The starting design is a nanobody (VHH) set against an HTH iclR-type domain-containing protein from Myxococcota, possibly a single domain of it. All structures and binding effects here are inferred by computation rather than observed. Numbering is sequential along each chain and follows no antibody scheme.

Target: MTTHKRTTSEEAIALLGSVHELSRANLPIDLGVLAGRLGWGVGRVIRVLSHLEKKGLADRGRCRLSLAGLAVATMLEASRATAAA

Starting design: QVQLQESGGGLVAAGGSLRLSCAASGNIFRLLAMGWYRQAPGKERELVASIGSNGGTNYADSVKGRFTISRDNAKNTVYLAMASLKPEDTAVYYCAADLRVRNDNGYLVSLLEDYWGQGTQVTVSS

Co-folded model of the target and the binder:
């Protein structure tokens, strides 16, 4: 039985943030762009995006956040901005 | 990134008291549900107490009336006050954090399920 890599919370948060940033900037979003921004291979992007999709926070085929995913990304962004000030 | 560090464990006589602390790093503490878990030798890890972002608490039956969980959002810290300690309370105590969100399908899902501290040993002598 081989072990498989599981998705960490840090990976999930990072991908949520990256999709959200691109979407807000009205920039192109695809697997390659996300891989470049995160410093990940495309396979890792797919795994993490699929993980978010299983949780109902993303749409893998469209490389978009769900409404709930957007709400989470927005809350995380707001918390970071408040702490940094 | 949330990092959790427990402190306050140690050796205490039965009937004694301890207060565990869990300091969280990061900027989302007030959004988190926090919990204390314990694992005794040869047993599975079990929930001891949890506290929601709104302050609502829940306790395992075995600790009700003896343990109190609380949080201080200004210090990014959750506490477990343990009183009337028994030898059965001997375990490694772990702090855990979770961000629970309702997805578009109406299901409550956990986003931060792998955020755990390293544990602090509590040993209660008879």
């Amino acid at each position: 039985m081989t072990t498989h890599k599981r998705t960490t919370s840090e990976e999930a948060i990072a991908l949520l943030g990256s999709v959200h940033e691109l979407s807000r900037a009205n920039l192109p979003i695809d697997l390659g762009v996300l891989a470049g921004r995160l410093g990940w291979g495309v396979g890792r992007v797919i795994r993490v995006l699929s993980h978010l999709e299983k949780k109902g926070l993303a749409d893998r085929g469209r490389c978009r956040l769900s409404l709930a995913g957007l709400a989470v990304a927005t809350m995380l962004e707001a918390s970071r901005a408040t702490a940094a000030a | 990134q949330v990092q959790l560090q427990e402190s306050g464990g140690g050796l205490v006589a039965a009937g004694g008291s301890l207060r565990l602390s869990c300091a969280a790093s990061g900027n989302i503490f007030r959004l988190l549900a926090m919990g204390w878990y314990r694992q005794a030798p040869g047993k599975e890890r079990e929930l001891v107490a949890s506290i929601g972002s709104n302050g609502g608490t829940n306790y395992a039956d075995s600790v009700k009336g003896r343990f109190t969980i609380s949080r201080d959002n200004a210090k990014n810290t959750v506490y477990l006050a343990m009183a009337s300690l028994k030898p059965e309370d001997t375990a490694v105590y772990y702090c855990a954090a979770d961000l629970r969100v309702r997805n578009d399908n109406g299901y409550l899902v956990s986003l931060l399920e792998d955020y755990w501290g390293q544990g602090t040993q509590v040993t209660v002598s008879s």

CDR3 makes most of the interface. Its Asp104 hydrogen-bonds to the backbone of target Leu67 and Ala68, and its Val101 rests against target Leu57 and Val72. Binder Asn103, Val109, Ser110 and Glu113 gather around target Lys55, while Leu111, Leu112 and Tyr115 line the target helix bearing Ser9, Glu10, Ile13 and Leu16. In CDR1, Asn27, Ile28 and Leu31 meet target Arg80, Leu76 and Met75, respectively. This is the initial working design, and every edit is to the binder.

The first variant, Ile28→Phe in CDR1, is predicted to be neutral. The ring lies against target Leu76 just as isoleucine does, so the extra bulk seems to fit without adding anything. The working design keeps Ile28.

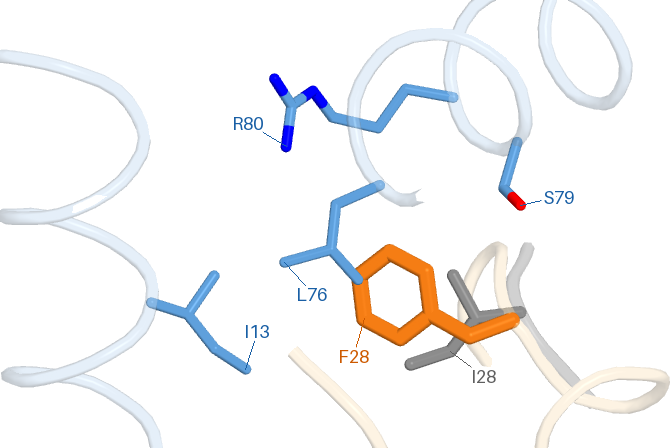
Ile28→Phe near target Ile13, Leu76, Ser79 and Arg80, with the old side chain gray, the new one orange and target residues blue. The close-ups each come from a single predicted structure, whose polar contacts are dashed; some don't hold up in repeat predictions, and the text doesn't count them.

Asp104→Tyr with Ser110→Glu, both in CDR3, is predicted to bind worse. Asp104 normally bonds to the backbone of target Leu67 and Ala68, and the backbone of Ser110 bonds to target Lys55. The variant has no reliable placement, so its new contacts are unknown and neither edit can be singled out.

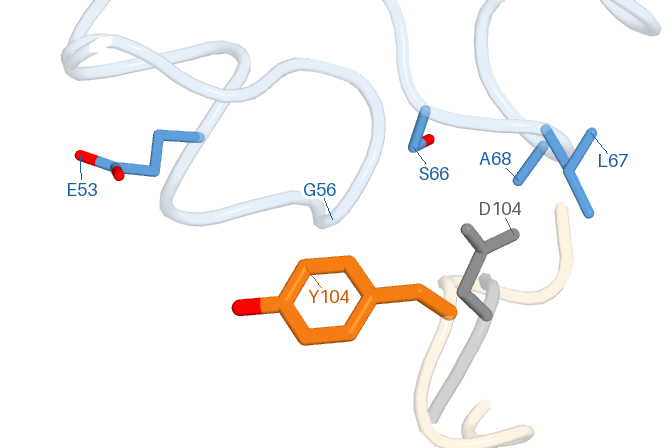
Asp104→Tyr with target Glu53, Gly56, Ser66, Leu67 and Ala68.

Ile28→Leu is predicted to be tolerated, with no gain. Leucine keeps the contact with target Leu76, while binder Gln1 leaves target Glu10. In this setting, position 28 appears to accept hydrophobic side chains of several shapes. The edit is not carried forward.

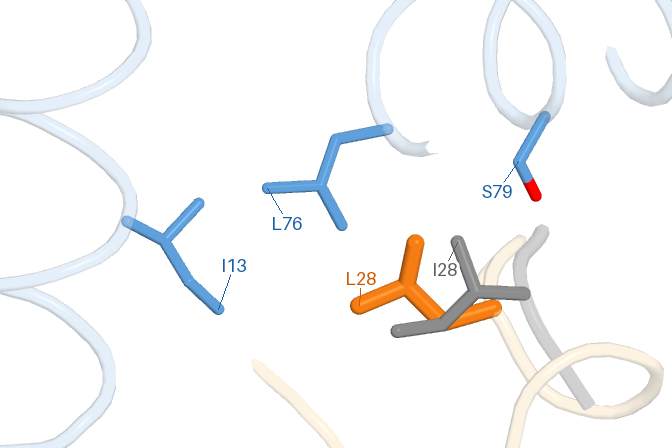
Ile28→Leu beside target Ile13, Leu76 and Ser79.

Predicted affinity is lower for Asp104→Asn together with Ser110→Asp. The pair removes a negative charge near target Leu67 and Ala68 and adds one at the residue bonded to target Lys55. Asparagine is close to aspartate in shape, so charge at 104 may matter, but the second edit and an uncertain pose leave this open.

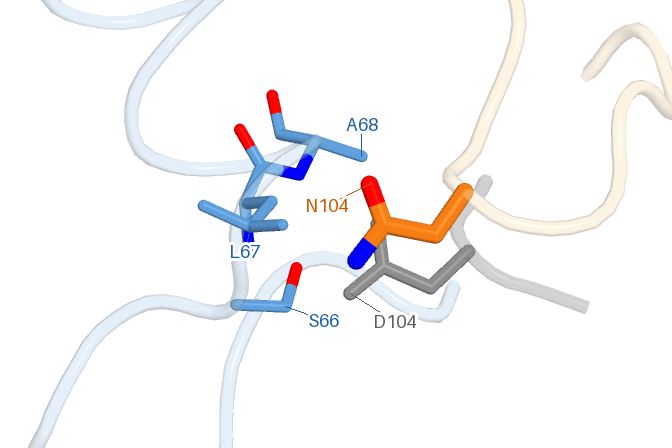
Asp104→Asn next to target Ser66, Leu67 and Ala68.

Val101→Ile plus Asp104→Leu is disfavored by the calculation. Isoleucine enlarges the CDR3 side chain that sits against target Leu57 and Val72, and a leucine side chain cannot hydrogen-bond to the target backbone. No dependable pose emerges to show whether crowding or lost bonding is responsible.

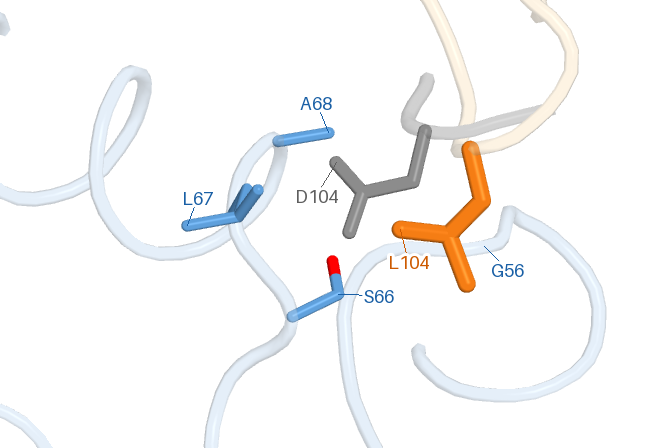
Asp104→Leu with target Gly56, Ser66, Leu67 and Ala68.

Leu31→Gly in CDR1 is predicted to be deleterious. Leucine leans on target Met75, whereas the glycine variant cannot be placed with confidence. Glycine removes the whole side chain and frees the backbone, and either change could unsettle the loop.

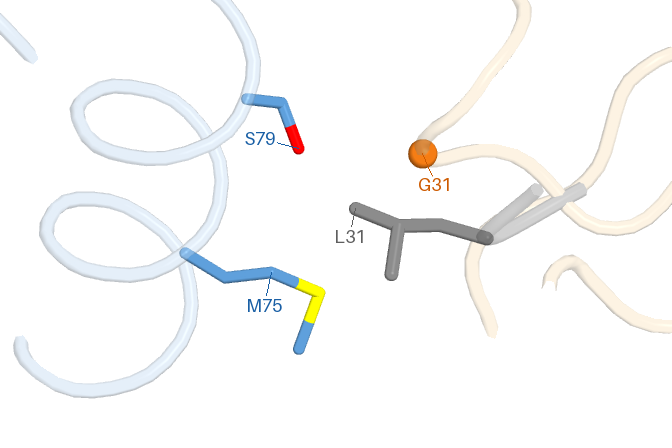
Leu31→Gly near target Met75 and Ser79.

Asp104→Tyr alone is predicted to bind worse, so this edit is harmful even without Ser110→Glu. The pose is again unresolved. A small carboxylate is well suited to accepting hydrogen bonds from backbone amides at the start of a helix, where target Leu67 and Ala68 lie, and a bulky phenol probably cannot copy that geometry.

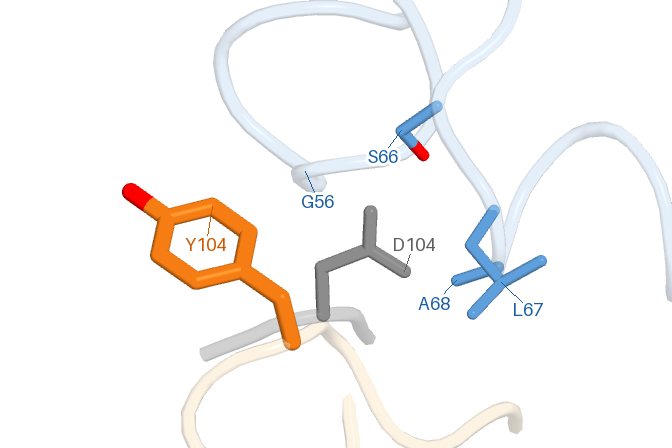
Asp104→Tyr beside target Gly56, Ser66, Leu67 and Ala68.

Asp104→Leu on its own also lowers predicted affinity, and yields no trustworthy pose. Although target Leu67 and Ala68 have nonpolar side chains, their polar backbone seems to be what this position needs to satisfy. The working design is still the starting sequence.

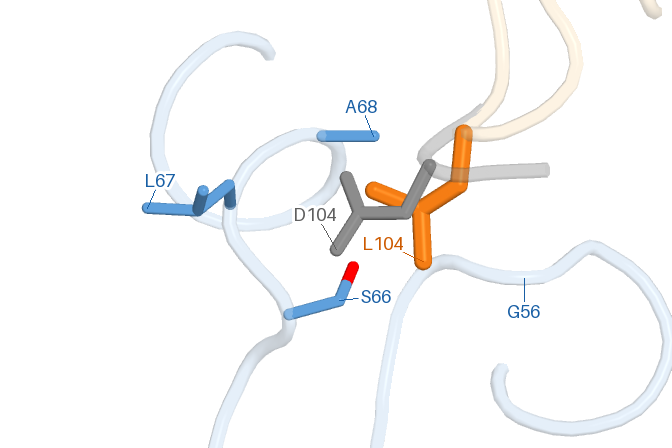
Asp104→Leu facing target Gly56, Ser66, Leu67 and Ala68.

Ala33→Asp in CDR1 with Leu112→Ile in CDR3 is predicted to be beneficial. Position 33 has no persistent target contact before or after, and Ile112 covers target Ser9 and Ile13 as leucine does. The β-branched side chain may fit that helix better, or aspartate may influence the binder's own loops, but the contacts do not explain the gain. Both edits enter the working design.

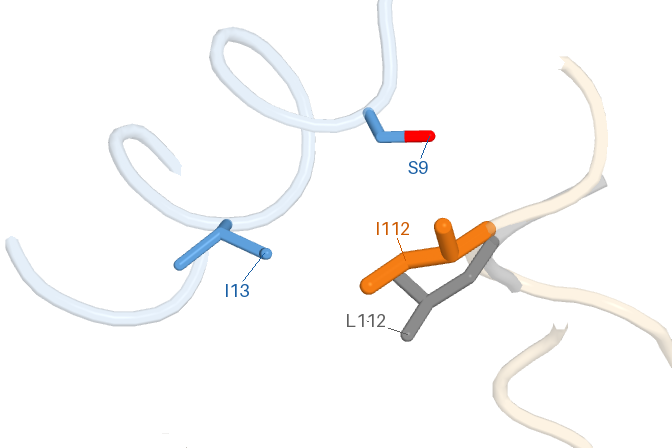
Leu112→Ile against target Ser9 and Ile13.

Asp104→Tyr, made in this new background, is predicted to be severely damaging. Aspartate here both bonds to and nestles against target Leu67 and Ala68, and with tyrosine the binder has no well-defined position. The changes at 33 and 112 evidently do not relieve the need for Asp104, which stays.

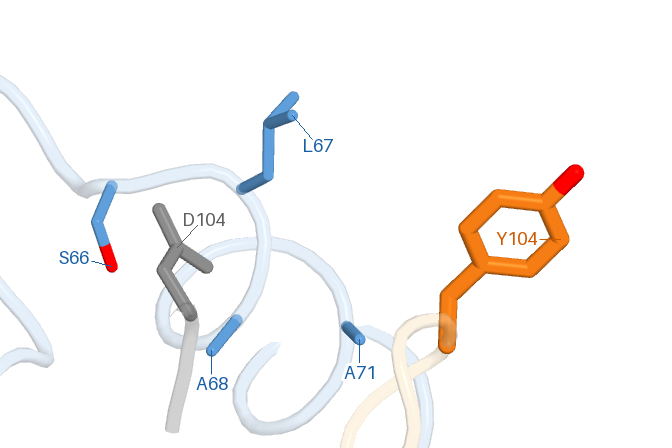
Asp104→Tyr laid onto the earlier design's pose, with target Ser66, Leu67, Ala68 and Ala71.

Leu31→Ala combined with Ser110→Ala is favored by the calculation. Leu31 by now reaches target Met75, Leu76 and Ser79, and alanine retains only Met75. Ala110 preserves the hydrogen bond to target Lys55, which comes from its backbone and needs no hydroxyl. Elsewhere, binder Ile28 gains target Arg80, binder Arg30 gains target Thr82, and binder Leu111 trades target Leu16 for Val72.

Set beside the glycine result, this suggests that a methyl group at 31 is enough to hold the contact or steady the loop, although the gain cannot be assigned to either edit. Both are carried forward.

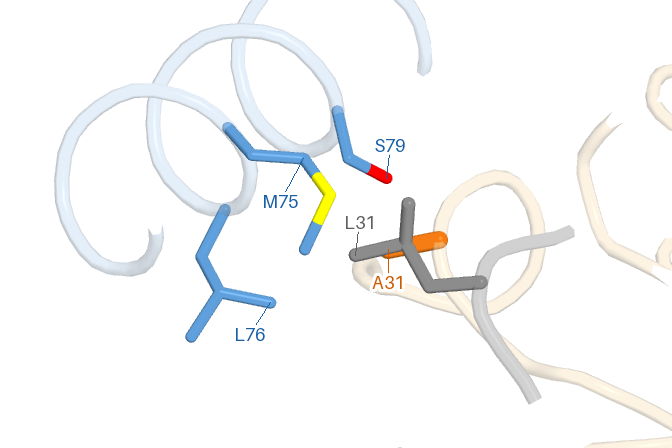
Leu31→Ala near target Met75, Leu76 and Ser79.

With Arg30→Tyr in CDR1 and Tyr107→Arg in CDR3, predicted affinity is higher. Where Arg30 meets target Thr82, Tyr30 lies along target Leu76, Ser79 and Arg80, a helix surface that plausibly suits a flat ring. Position 107 goes from no lasting contact to grazing target Lys54. Binder Ile28 picks up target Ser9, Glu10 and Ile13, while binder Asn27 loses target Ser79 and Arg80, and binder Gln1 loses target Glu10. The contacts change most around Tyr30, but its contribution is not isolated. The working design takes both edits.

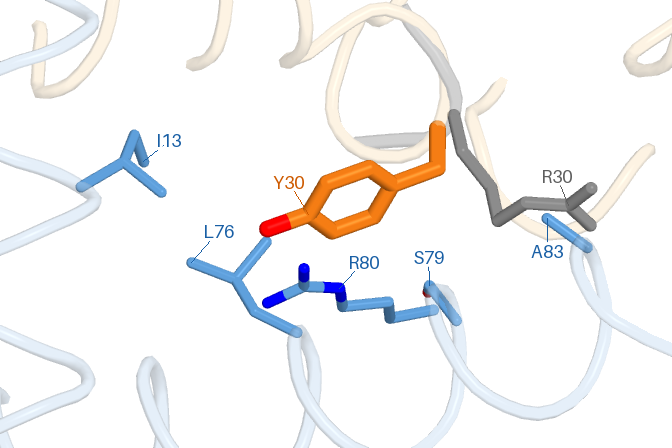
Arg30→Tyr, the old binder laid onto the new pose, with target Ile13, Leu76, Ser79, Arg80 and Ala83.

Asp33→Ala with Ser53→Pro in CDR2 is predicted to bind much worse. Asp33 has no regular partner on the target and Ser53 only brushes target Ser79, yet the variant has no credible pose. An effect within the binder seems likely: proline may distort CDR2, or the reversion at 33 may remove support for the loops. Neither edit is kept.

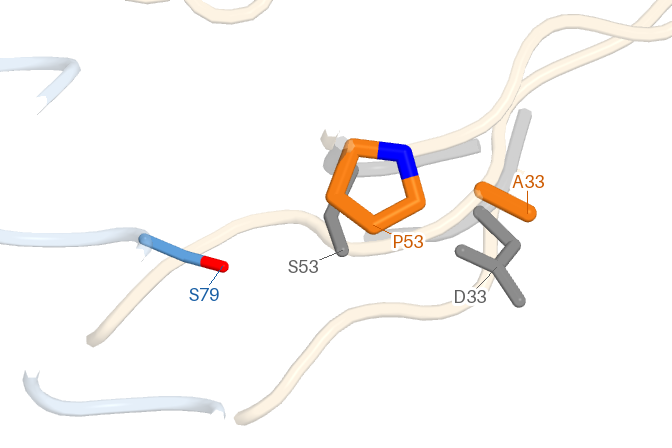
Ser53→Pro and Asp33→Ala laid onto the earlier design's pose, with target Ser79.

Ser53→Asn is predicted to be advantageous. Serine just reaches target Ser79, whereas the longer amide skims Met75 and Leu76 as well. These contacts are all faint, so better filling of the interface edge is only a tentative explanation. Asn53 joins the working design.

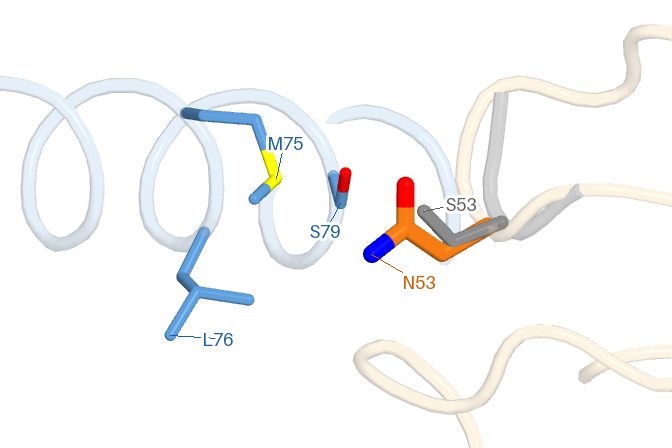
Ser53→Asn beside target Met75, Leu76 and Ser79.

Arg102→Met in CDR3 is strongly disfavored by the calculation. A marginal contact with target Ala68 gives way to an equally marginal one with Met75, and binder Leu111 loses target Ile13. Such small changes hardly account for so large an effect. Arginine's charge or hydrogen bonding may help to shape CDR3, and it is retained.

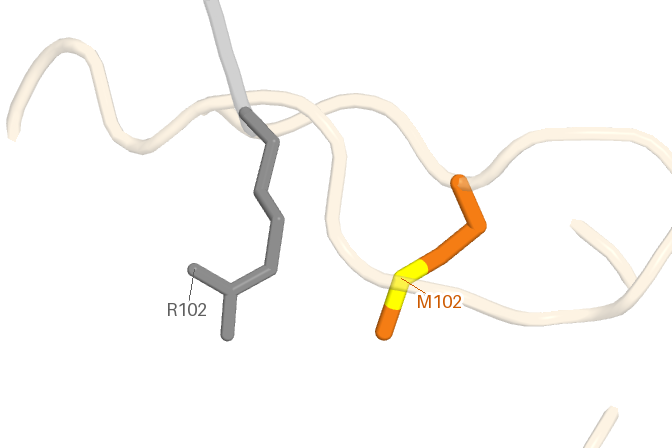
Arg102→Met, the old binder laid onto the new pose, with no target residue near enough to draw.

For Tyr115→Leu, at the end of CDR3, predicted affinity is much lower. Tyrosine hydrogen-bonds to target Ser9, while leucine finds no stable partner. Binder Leu111 gains a backbone hydrogen bond to that serine, but binder Ile28 comes away from target Ser9, Glu10 and Ile13. Tyr115 may therefore both bond to this helix and help hold CDR1 against it. The working design is unchanged.

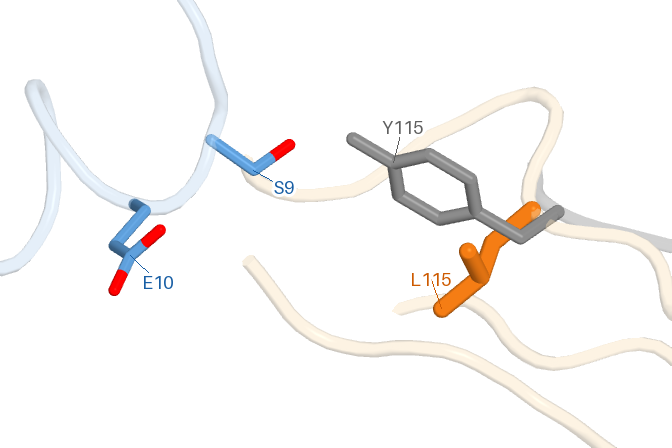
Tyr115→Leu near target Ser9 and Glu10.

Arg102→Met paired with Ala110→Ser is predicted to be highly deleterious. Met102 stays at the fringe of target Ala68, as arginine does, and Ser110 keeps the backbone bond to target Lys55, so the contacts offer no explanation. Arg102→Met is very costly alone and could account for the result, leaving the effect of serine unknown. The pair is dropped.

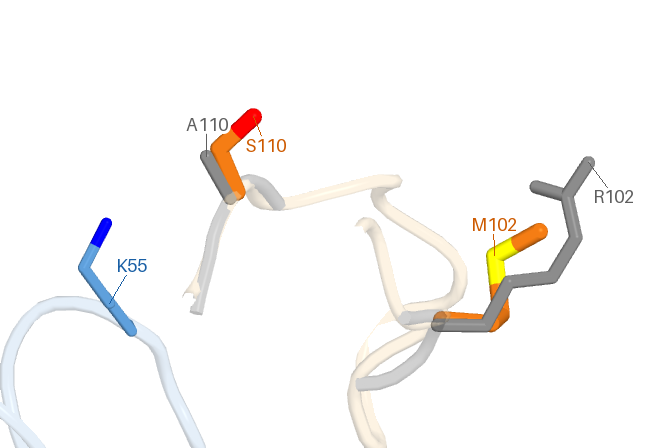
Ala110→Ser and Arg102→Met, with target Lys55.

Asn53→Ala with Leu99→Asp in CDR3 is predicted to bind far worse. In the working design, Leu99 sits against target Met75 and Asn53 lightly meets target Met75, Leu76 and Ser79. The variant cannot be reliably positioned. Burying a carboxylate beside methionine would be unfavorable, but loss of the amide at 53 may also contribute. Neither edit is adopted.

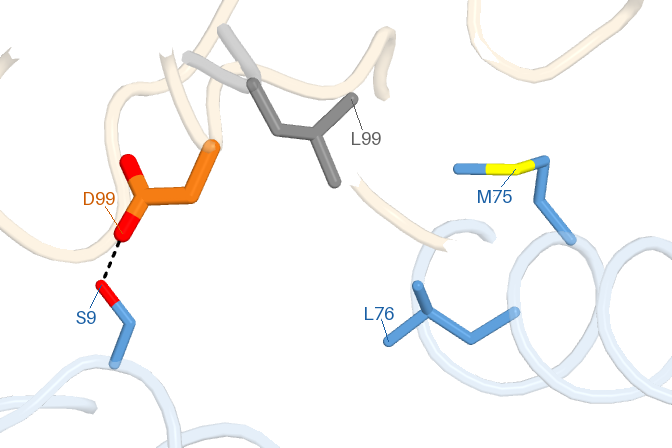
Leu99→Asp with target Ser9, Met75 and Leu76.

Tyr30→Lys together with Tyr115→Ile is predicted to be damaging. Lysine makes only glancing contact with target Ser79 and Thr82, in place of the ring's packing along Leu76, Ser79 and Arg80, and Ile115 lacks the hydrogen bond to target Ser9. Binder Ile28 leaves target Ser9, Glu10 and Ile13 for Leu76, while binder Gln1 and Asn27 regain their starting contacts. Ile28 leaves the same helix with Tyr115→Leu, so the edit at 115 may cause this shift, though either edit could add to the loss. Both tyrosines stay.

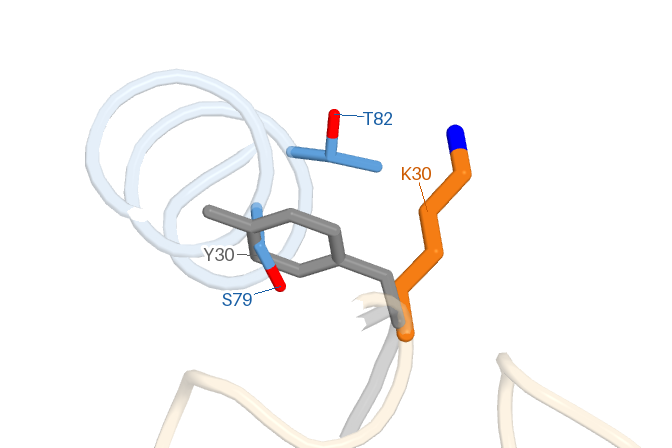
Tyr30→Lys, the old binder laid onto the new pose, with target Ser79 and Thr82.

The best design overall is the working design carrying Arg30→Tyr, Leu31→Ala, Ala33→Asp, Ser53→Asn, Tyr107→Arg, Ser110→Ala and Leu112→Ile. It is predicted to bind far better than the start, and its modelled interface carries moderate confidence.

Final design: QVQLQESGGGLVAAGGSLRLSCAASGNIFYALDMGWYRQAPGKERELVASIGNNGGTNYADSVKGRFTISRDNAKNTVYLAMASLKPEDTAVYYCAADLRVRNDNGRLVALIEDYWGQGTQVTVSS

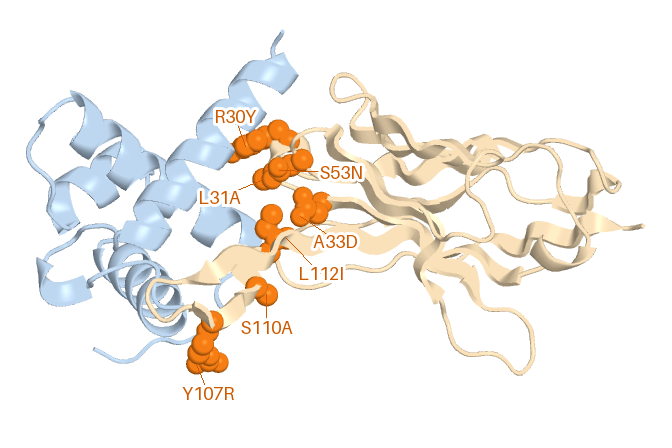
The whole final complex, with the target pale blue, the binder pale orange and side chains that differ from the start as orange spheres.

Against this target, the predictions favor a binder that combines precise hydrogen bonds with nonpolar cover of the helices. In CDR3, they favor aspartate at 104 for the backbone of target Leu67 and Ala68, tyrosine at 115 for target Ser9, and arginine at 102 despite its slight contact. Nonpolar side chains carry the modelled packing: binder Leu99 on target Met75, Val101 on target Leu57 and Val72, and Leu111 and Ile112 around target Ile13. Target Lys55 is held by binder Asn103, Val109 and the backbone of position 110, where alanine suffices.

In CDR1, the favored design has a hydrophobic residue at 28, an aromatic ring at 30 along target Leu76, Ser79 and Arg80, and alanine at 31, while CDR2 does better with asparagine than serine at 53. Of the retained edits, only Asn53 is supported on its own, and the rest are favored as pairs. The calculations argue against tyrosine or leucine at 104, glycine at 31, methionine at 102 and an aliphatic residue at 115. Proline at 53, aspartate at 99, lysine at 30 and acidic residues at 110 are also suspect, though each is disfavored only alongside another edit.